# Side-chain chemistry at a nanobody interface with peptidase C60

The site studied here on a bacterial peptidase C60 asks a binder to handle several kinds of chemistry at once. A loop rich in aspartate and glutamate runs into a short helix bearing a tyrosine and a lysine, with nonpolar side chains close by. Charged groups need polar partners, while the greasy surfaces between them need cover.

Target sequence: MSSVVNKTLKSSLLLLLVLAGCQSGSPPDATKPEKPKQTETTTSSSSTPSEKVDEEAFIPTRITIPTLDVKANIEVVGKDKQGRMDVPKQTDQVAWYKYGAKAGQTGNVVLAGHLDDQEGPAVFYDLAKIKKGQRIEVTGKTGQQVSYVVTNVMSYPVDEAPVGSIFGATVMNKLTLISCIGTFSESKGYDQRLVVTAEQDE

Starting nanobody (VHH, 118 residues): QVKLEESGGGLVQAGGSLRLSCAASGSTSLIISTGWFRQAPGKEREFVADIPSGRGWTYYADSVKGRFTIYRDNYKNTVYLQMNSLKPEDTAVYYCNAPVVGEEDDYWGQGTQVTVSS

Co-folded model of the target and the binder:
């Protein structure tokens, strides 16, 4: 699915580029990494009486990436006052963009997570090491589960991220993970965005 | 799309120091981290040290902590391994290593020999 790039995309690009903890201060001086803590969070309830039995769509509440030892709760976010996707409040949690698709349905589920902060590694510290073919498991409040298989791993300069591809509609059951990568500066944060795409596995 | 060129190896007496360099060229903005591994004769390659391209933590093997320091010069696209208080056990070929976003295999340098005489 090709996306149409225009002047509106420049504005939407700014909306996307302030995702996930790229503006933290200097990293801590530490010699041993700890994996981000896994935190159980009170889940947002969104169960609606629906006749969508065959899709089994659900709000994601937890993510697991076994090959990276990622295990995290998912908080629900919307947009900030500038219309950009909000960031996760906790660095050990992932954020689900509530205007994106729910898990297990046609559409694009968009999740974001921090790379690090001044205290050290965050939930997506190792995300850049993910490979095509690796699995991402997403779980809902009542134990619903769907598996996605990574199809692409890309990075973009913060001002060149393809908003249409990252947030756009799709006929696939797609998952997009967003984090930071690259070089950090105090004035601008990280200079790259990491975008991982995956498709639902049957 | 990434090339790693190592230098700085050589022969040194025990207790001495050497600084290894790993200069990166090509698509260096896609490098996730840069590290050093070493392989002594008849042994498996072992991890020595690693530095992320971003702010994250440096890592060291227990055998080199306190003696080796890894650091980066972003202007030169070069990662250094300062090796102090060298021991005969540090004798090995040292390899620079860099995983890259979206690539299955890491990039490796050609290796540089470090020989520590007693």
């Amino acid at each position: 699915m090709s996306s149409v790039v225009n002047k509106t995309l420049k504005s939407s690009l700014l909306l996307l580029l302030v995702l996930a903890g790229c503006q933290s201060g200097s990293p801590p001086d530490a010699t041993k990494p700890e994996k981000p803590k896994q935190t159980e969070t009170t889940t947002s309830s969104s169960s609606t009486p629906s006749e969508k039995v065959d899709e089994e769509a659900f709000i994601p509440t937890r993510i697991t990436i076994p090959t990276l030892d990622v295990k995290a709760n998912i908080e629900v976010v919307g947009k900030d006052k500038q219309g950009r996707m909000d960031v996760p409040k906790q660095t050990d949690q992932v954020a689900w963009y509530k205007y994106g698709a729910k898990a297990g349905q046609t559409g694009n589920v968009v999740l974001a997570g921090h790379l690090d902060d001044q205290e050290g590694p965050a939930v997506f510290y190792d995300l850049a090491k993910i490979k095509k073919g690796q699995r991402i498991e997403v779980t809902g409040k009542t134990g619903q589960q769907v598996s996605y298989v990574v199809t692409n791993v890309m990075s973009y300069p913060v001002d060149e991220a393809p908003v249409g591809s990252i947030f756009g509609a799709t006929v696939m059951n797609k998952l997009t993970l967003i984090s930071c990568i690259g070089t950090f500066s105090e004035s601008k944060g990280y200079d790259q965005r990491l975008v991982v795409t995956a498709e639902q596995d049957e | 799309q990434v090339k790693l060129e190592e230098s700085g190896g050589g022969l040194v007496q025990a207790g001495g120091s050497l600084r290894l360099s790993c200069a990166a060229s090509g698509s260096t903005s896609l490098i996730i981290s840069t590290g050093w591994f070493r392989q002594a004769p008849g042994k498996e390659r072992e991890f020595v040290a690693d530095i992320p391209s971003g702010r994250g933590w440096t890592y060291y093997a227990d055998s080199v902590k306190g003696r080796f320091t890894i650091y980066r010069d972003n202007y030169k696209n070069t990662v250094y391994l300062q090796m102090n208080s060298l021991k005969p056990e540090d004798t090995a070929v040292y390899y620079c290593n860099a995983p890259v976003v979206g690539e299955e295999d890491d990039y490796w340098g050609q290796g540089t020999q470090v020989t520590v005489s007693s």

Residues are numbered sequentially along each chain, not by an antibody scheme. All structures and binding changes are computed, and none has been checked by measurement.

The starting design is the first running best, and every edit is to the binder. In CDR1, I32 lies against target A128 and K129. In CDR2, R55 forms a salt bridge with target D116, and W57 rests on target G120 and P121. In CDR3, V101 meets target V153 and M154, and the E103 backbone hydrogen-bonds to target K131.

## CDR3 beside the target strand

G102W comes out behind the starting design in the prediction. G102 only grazes target V153, and with tryptophan there the model finds no reliable binding mode. The indole may be too large, or the loop may need glycine's flexibility.

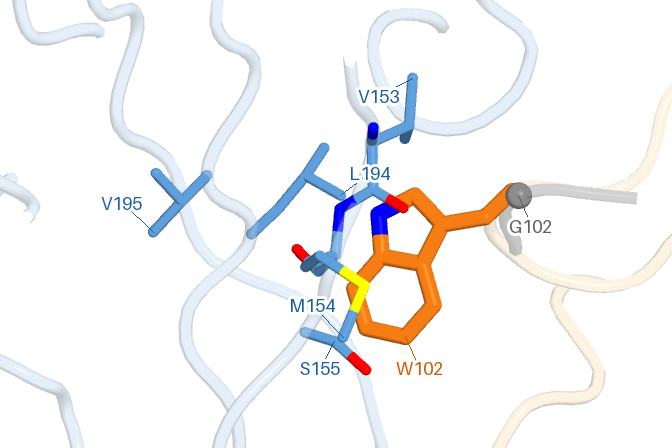
G102W laid onto the earlier pose near target V153, M154 and S155, with the old side chain gray, the new one orange and target residues blue. Dashes in these pictures mark polar contacts in a single prediction; the text counts only contacts that most of the models share.

## CDR1 and CDR2 along the helix and acidic loop

S29N+P52R is computed to be strongly favorable and becomes the running best. P52 only brushes target Y125, whereas R52 lies against it and hydrogen-bonds to its backbone. N29 makes a faint contact with target Q192, where serine had no steady partner. The pose also shifts: binder R55 and W57 both reach target Q118, and W57 gains a hydrogen bond to D116. In exchange, W57 leaves P121 and the R55 backbone loses its bond to Y190. Arginine's reach and hydrogen-bond donors offer a plausible explanation, but this mutant does not separate the two edits.

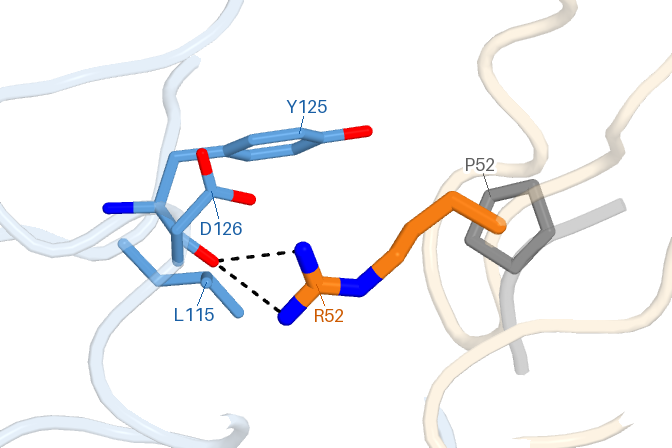
P52R with target L115, Y125 and D126.

W57Y+V101I is expected to be a much weaker binder than the new running best. W57 hydrogen-bonds to target D116 and spans Q118, E119, G120 and Y125. Tyrosine still touches D116, G120 and Y125, but it gives up Q118 and E119 and hydrogen-bonds to the D117 backbone instead. I101 contacts target I181 just as valine does, so the visible losses are at position 57.

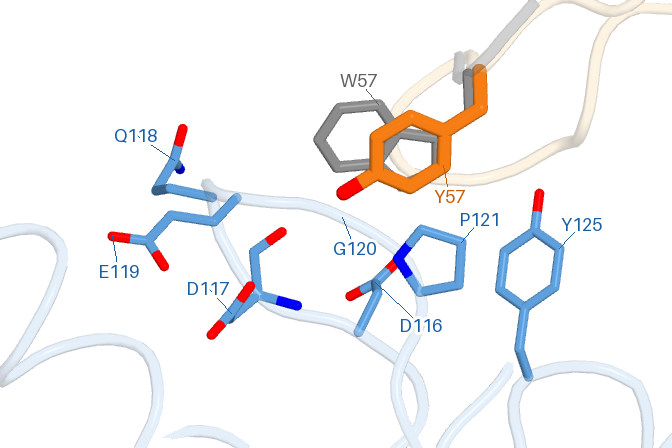
W57Y with target residues D116 to P121 and Y125.

For L30S+W57Y, predicted affinity is lower. S30 hydrogen-bonds to target S155, which leucine hardly reaches, and binder V101 picks up V153 and M154. Y57 bonds to the backbones of target D117 and G120, but again lacks the D116 hydrogen bond and the contacts with Q118 and E119. The new interactions apparently do not make up for what is lost.

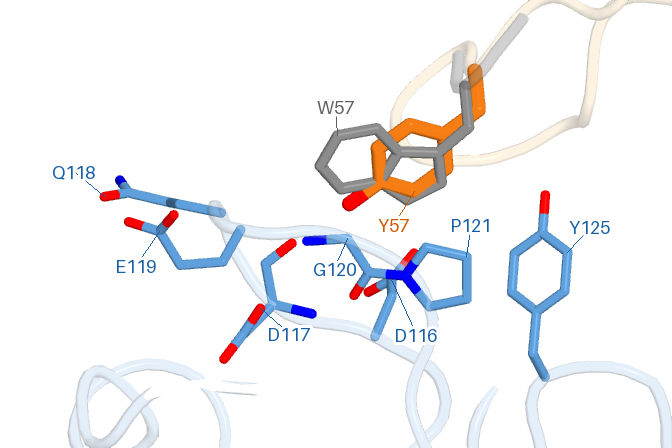
W57Y beside the target loop from D116 to P121, with Y125.

## The CDR2 turn facing target G182

G54W is computed to be unfavorable. G54 sits lightly against target G182, F184 and Y190, while tryptophan contacts L115, A128, I181 and G182 in a shifted pose. Binder R55 gains a hydrogen bond to Y190, but R55 loses Q118, W57 loses E119 and V101 loses I181. Binder R52 also ends up near the like charge of target K129. The ring seems to find room only at the expense of the surrounding interface.

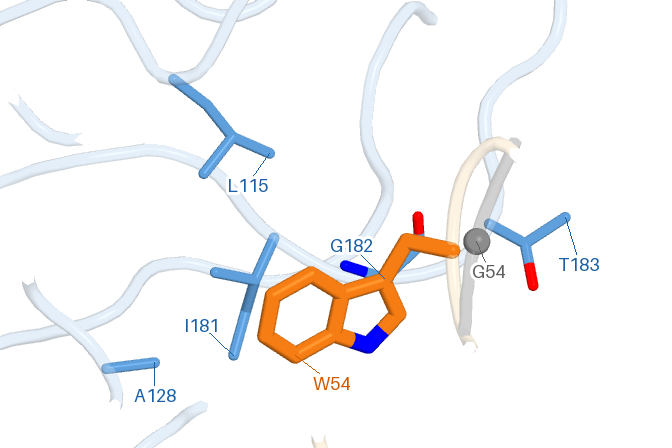
G54W, with the old binder laid onto the new pose, beside target L115, A128, I181, G182 and T183.

With G54I, predicted binding is much weaker. No dependable pose emerges to replace glycine's light contacts. A side chain branched next to the backbone probably suits neither the available space nor the shape of this turn.

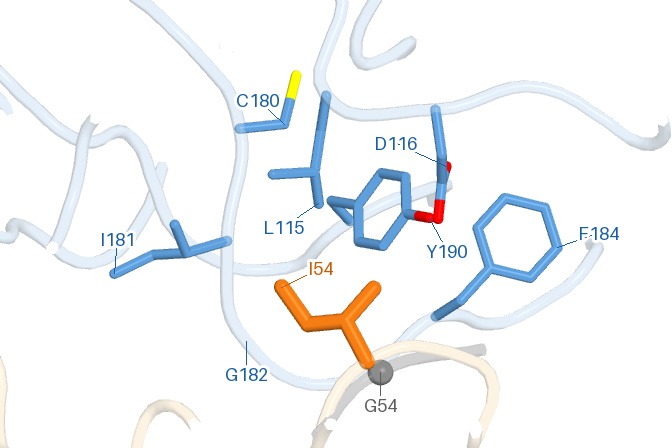
G54I with target L115, D116, I181, G182, F184 and Y190.

G54N+R55S also comes out far behind in the prediction, again without a settled binding mode. In the running best, R55 pairs with target D116 and lies along D117, Q118 and F184. Serine has neither the charge nor the length for that role. Because G54 is replaced too, the loss cannot be assigned to either edit alone.

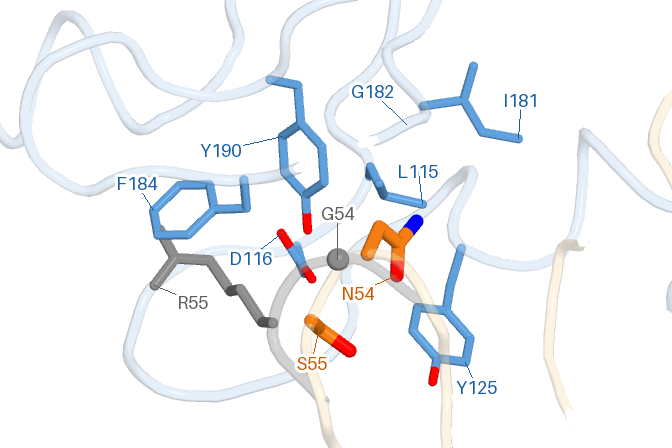
G54N+R55S laid onto the earlier pose, with target L115, D116, Y125, G182, F184 and Y190.

## CDR3 at target K131

E103W leaves predicted affinity about the same and is not carried forward. Both residues hydrogen-bond to target K131 through their own backbone. That bond needs no particular side chain, which probably explains why exchanging a carboxylate for an indole matters so little.

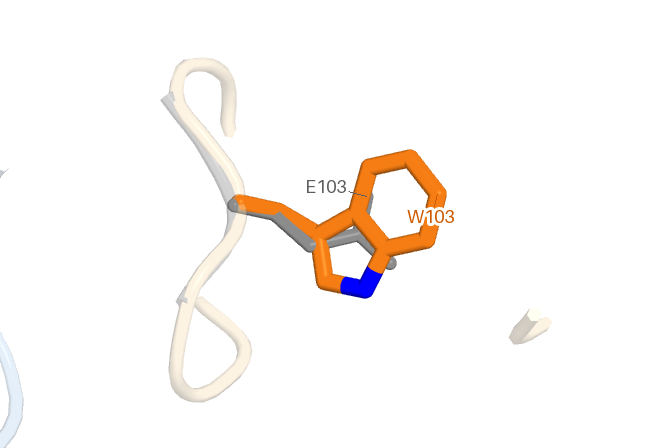
E103W, with no target residue close enough to be drawn.

## CDR2 at target Y125 and G182

R52A is expected to be a weaker binder. Alanine scarcely reaches target Y125, losing both arginine's packing and its hydrogen bond to the target backbone. This single edit supports a contribution from the R52 side chain itself.

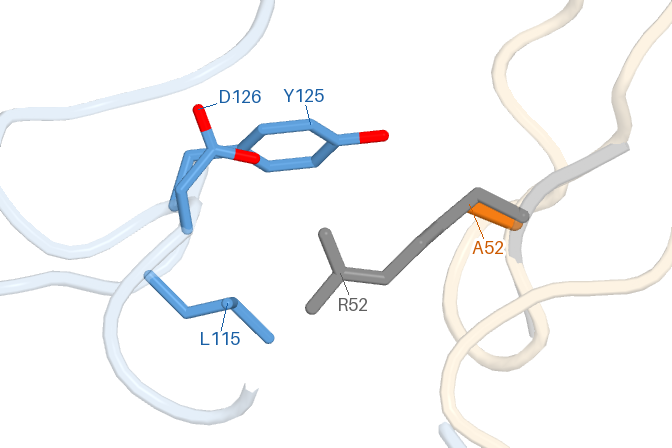
R52A with target L115, Y125 and D126.

S53N comes out ahead in the prediction and joins S29N+P52R in the running best. Serine and asparagine both make only marginal contact with target G182, so the contacts do not explain the gain. Asparagine often suits turns, and an effect on the shape of CDR2 is one possibility.

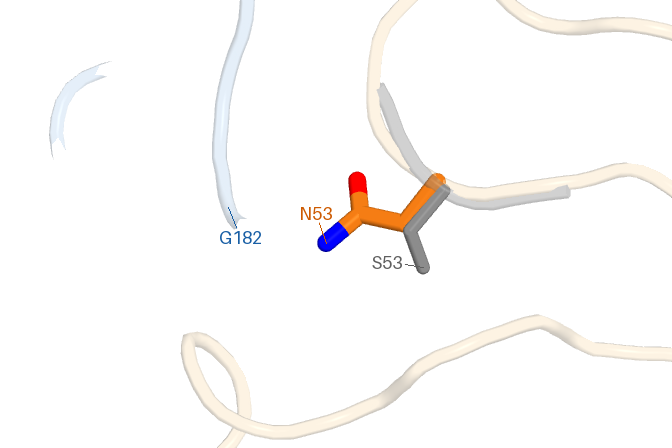
S53N beside target G182.

For R52K+E104T, predicted affinity is much lower than for this new running best. Lysine retains both the packing against target Y125 and the hydrogen bond to its backbone. E104 grazes target K131 and K132, and threonine grazes only K131. These small differences do not account for so large a drop. Arginine's flat guanidinium group could matter, as could glutamate's negative charge near the target lysines.

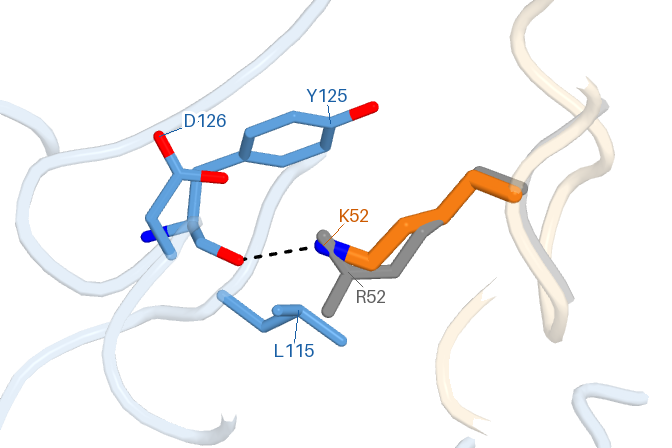
R52K with target L115, Y125 and D126.

## Binder position 57 over the acidic loop

N29S+W57N is computed to be strongly unfavorable. S29 has the same faint contacts with target G182 and Q192 as asparagine. N57 hydrogen-bonds to target Y125, but loses tryptophan's bond to D116 and its coverage of Q118 to G120. Binder R52 gains a salt bridge with target D126, evidently too little to compensate.

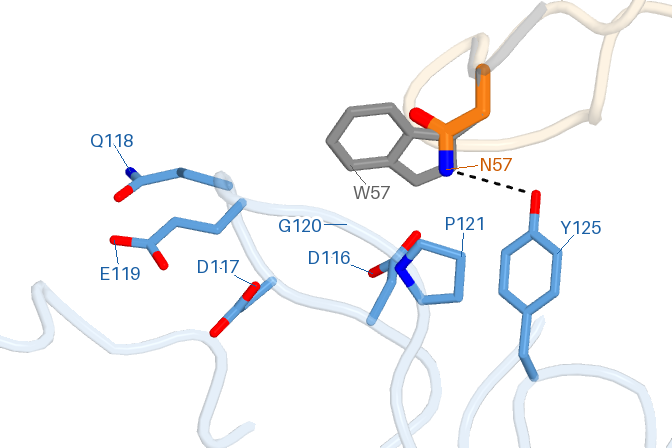
W57N with target residues D116 to P121 and Y125.

Predicted binding is weaker for W57N+E104Q. Asparagine again trades the loop contacts for a hydrogen bond to target Y125, while Q104 gains one to the K132 backbone. Binder R52 pairs with target D126 but also approaches the positive K129. The drop is smaller than with N29S+W57N, although the pairings leave open whether Q104 helps or S29 hurts.

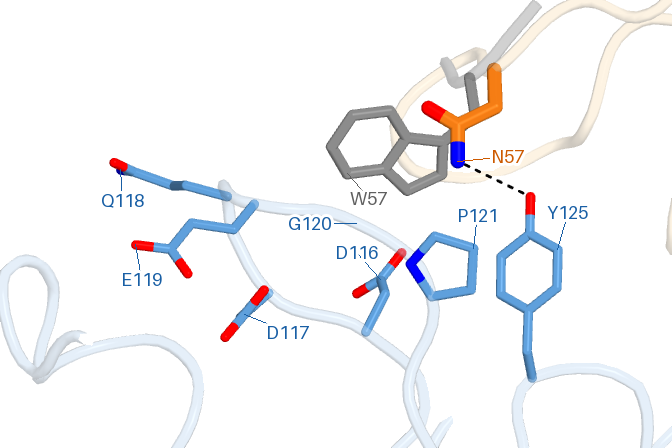
W57N beside the target loop from D116 to P121, with Y125.

W57A+E104I comes out far behind in the prediction. Alanine keeps only a trace of contact with target Y125, and I104 merely brushes K131. Binder R52 again pairs with target D126 while lying near K129. Removal of the indole is the larger structural change, though the lost charge at position 104 may contribute.

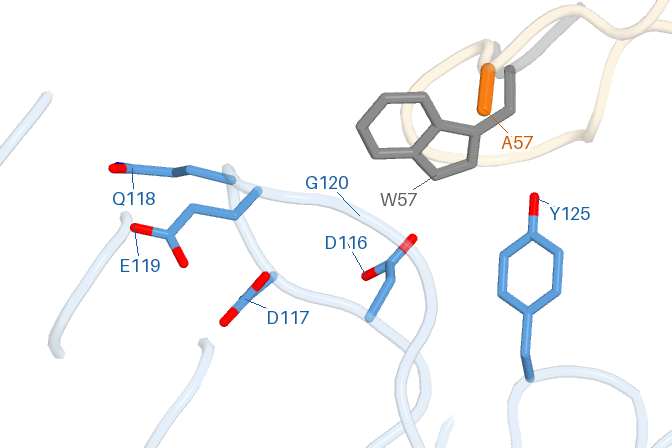
W57A with target residues D116 to G120 and Y125.

W57Y alone is expected to be a much weaker binder. Tyrosine contacts target D116, G120, P121 and Y125 and hydrogen-bonds to the D117 backbone, while binder R52 gains the D126 salt bridge. Missing once more are the hydrogen bond to D116 and the contacts with Q118 and E119. With no second edit involved, this suggests that aromatic character is insufficient, and that the indole's breadth and the placement of its NH matter.

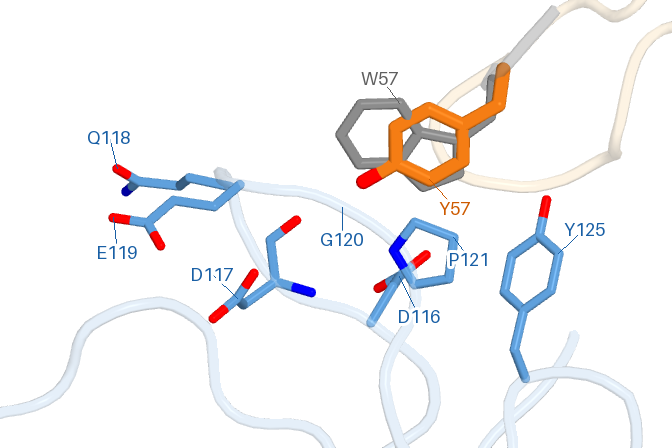
The single edit W57Y with target residues D116 to P121 and Y125.

W57R+V101I is computed to be unfavorable. Arginine might seem a natural partner for an acidic loop, yet R57 forms no salt bridge and rests only on target G120 and P121. I101 preserves the contact with target I181, and binder R52 again pairs with D126. A positive charge that finds no carboxylate appears to be a poor substitute for the ring.

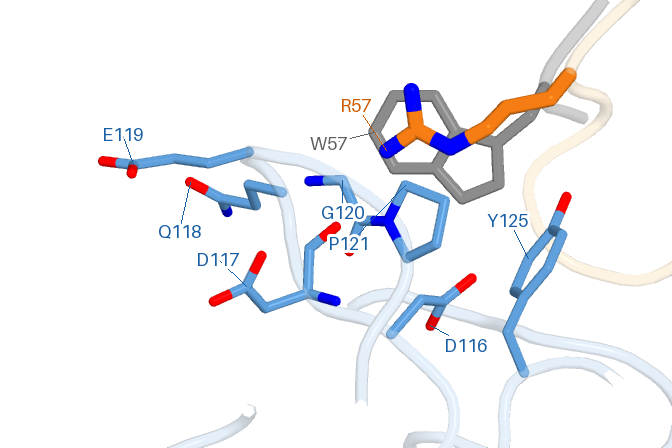
W57R with target residues D116 to P121 and Y125.

## CDR1 against the helix

With I32L, predicted affinity is lower. Leucine keeps isoleucine's contacts with target A128 and K129 and adds I181, and binder R52 gains the D126 salt bridge. However, binder W57 loses Q118 and E119. Moving the side-chain branch may alter how the nanobody sits, at a cost to the acidic loop contacts.

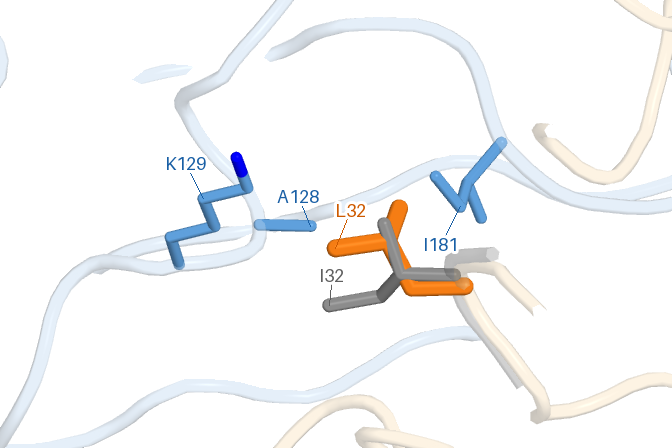
I32L with target A128, K129 and I181.

## The resulting interface

The overall best design is S29N+P52R+S53N. Its predicted binding is much stronger than that of the starting design, and its interface is modelled with confidence.

Final sequence: QVKLEESGGGLVQAGGSLRLSCAASGSTNLIISTGWFRQAPGKEREFVADIRNGRGWTYYADSVKGRFTIYRDNYKNTVYLQMNSLKPEDTAVYYCNAPVVGEEDDYWGQGTQVTVSS

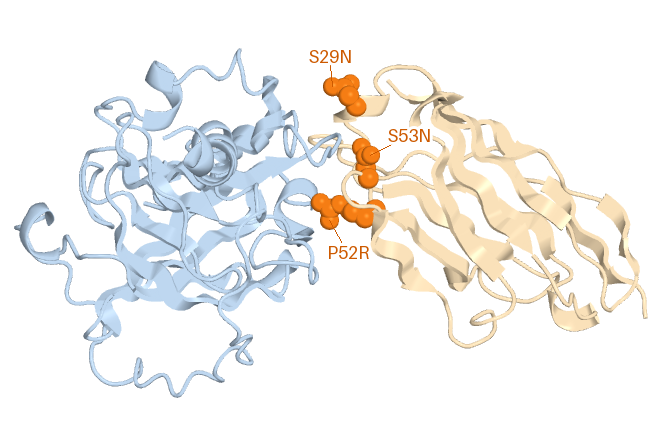
The final complex, with the target pale blue, the binder pale orange and the side chains that differ from the start as orange spheres.

The predictions favor an interface centered on CDR2. Position 57 is best served by tryptophan, which hydrogen-bonds to target D116 and covers Q118 to G120 and Y125. R55 supplies a long, positive side chain that pairs with D116 and lies against D117 and F184. Position 52 favors arginine reaching target Y125, which binder Y59 also contacts and hydrogen-bonds. Position 54 favors glycine, whose backbone bonds to that of target G182 in the final model. Asparagine is preferred to serine at 53, for reasons the contacts do not reveal.

Around this core, the predictions favor isoleucine at 32 against target A128 and K129, and they retain V101 as a nonpolar partner for I181. Position 103 binds target K131 through its backbone and accepts glutamate or tryptophan.

The changes to avoid are bulk at 54 or 102, truncation at 52 and replacement of W57, since every mutant lacking that tryptophan is predicted to bind more weakly. A new polar contact is not enough in itself: the salt bridge from binder R52 to target D126 appears only in mutants that lose part of their hold on the acidic loop, and all of them come out behind in the prediction.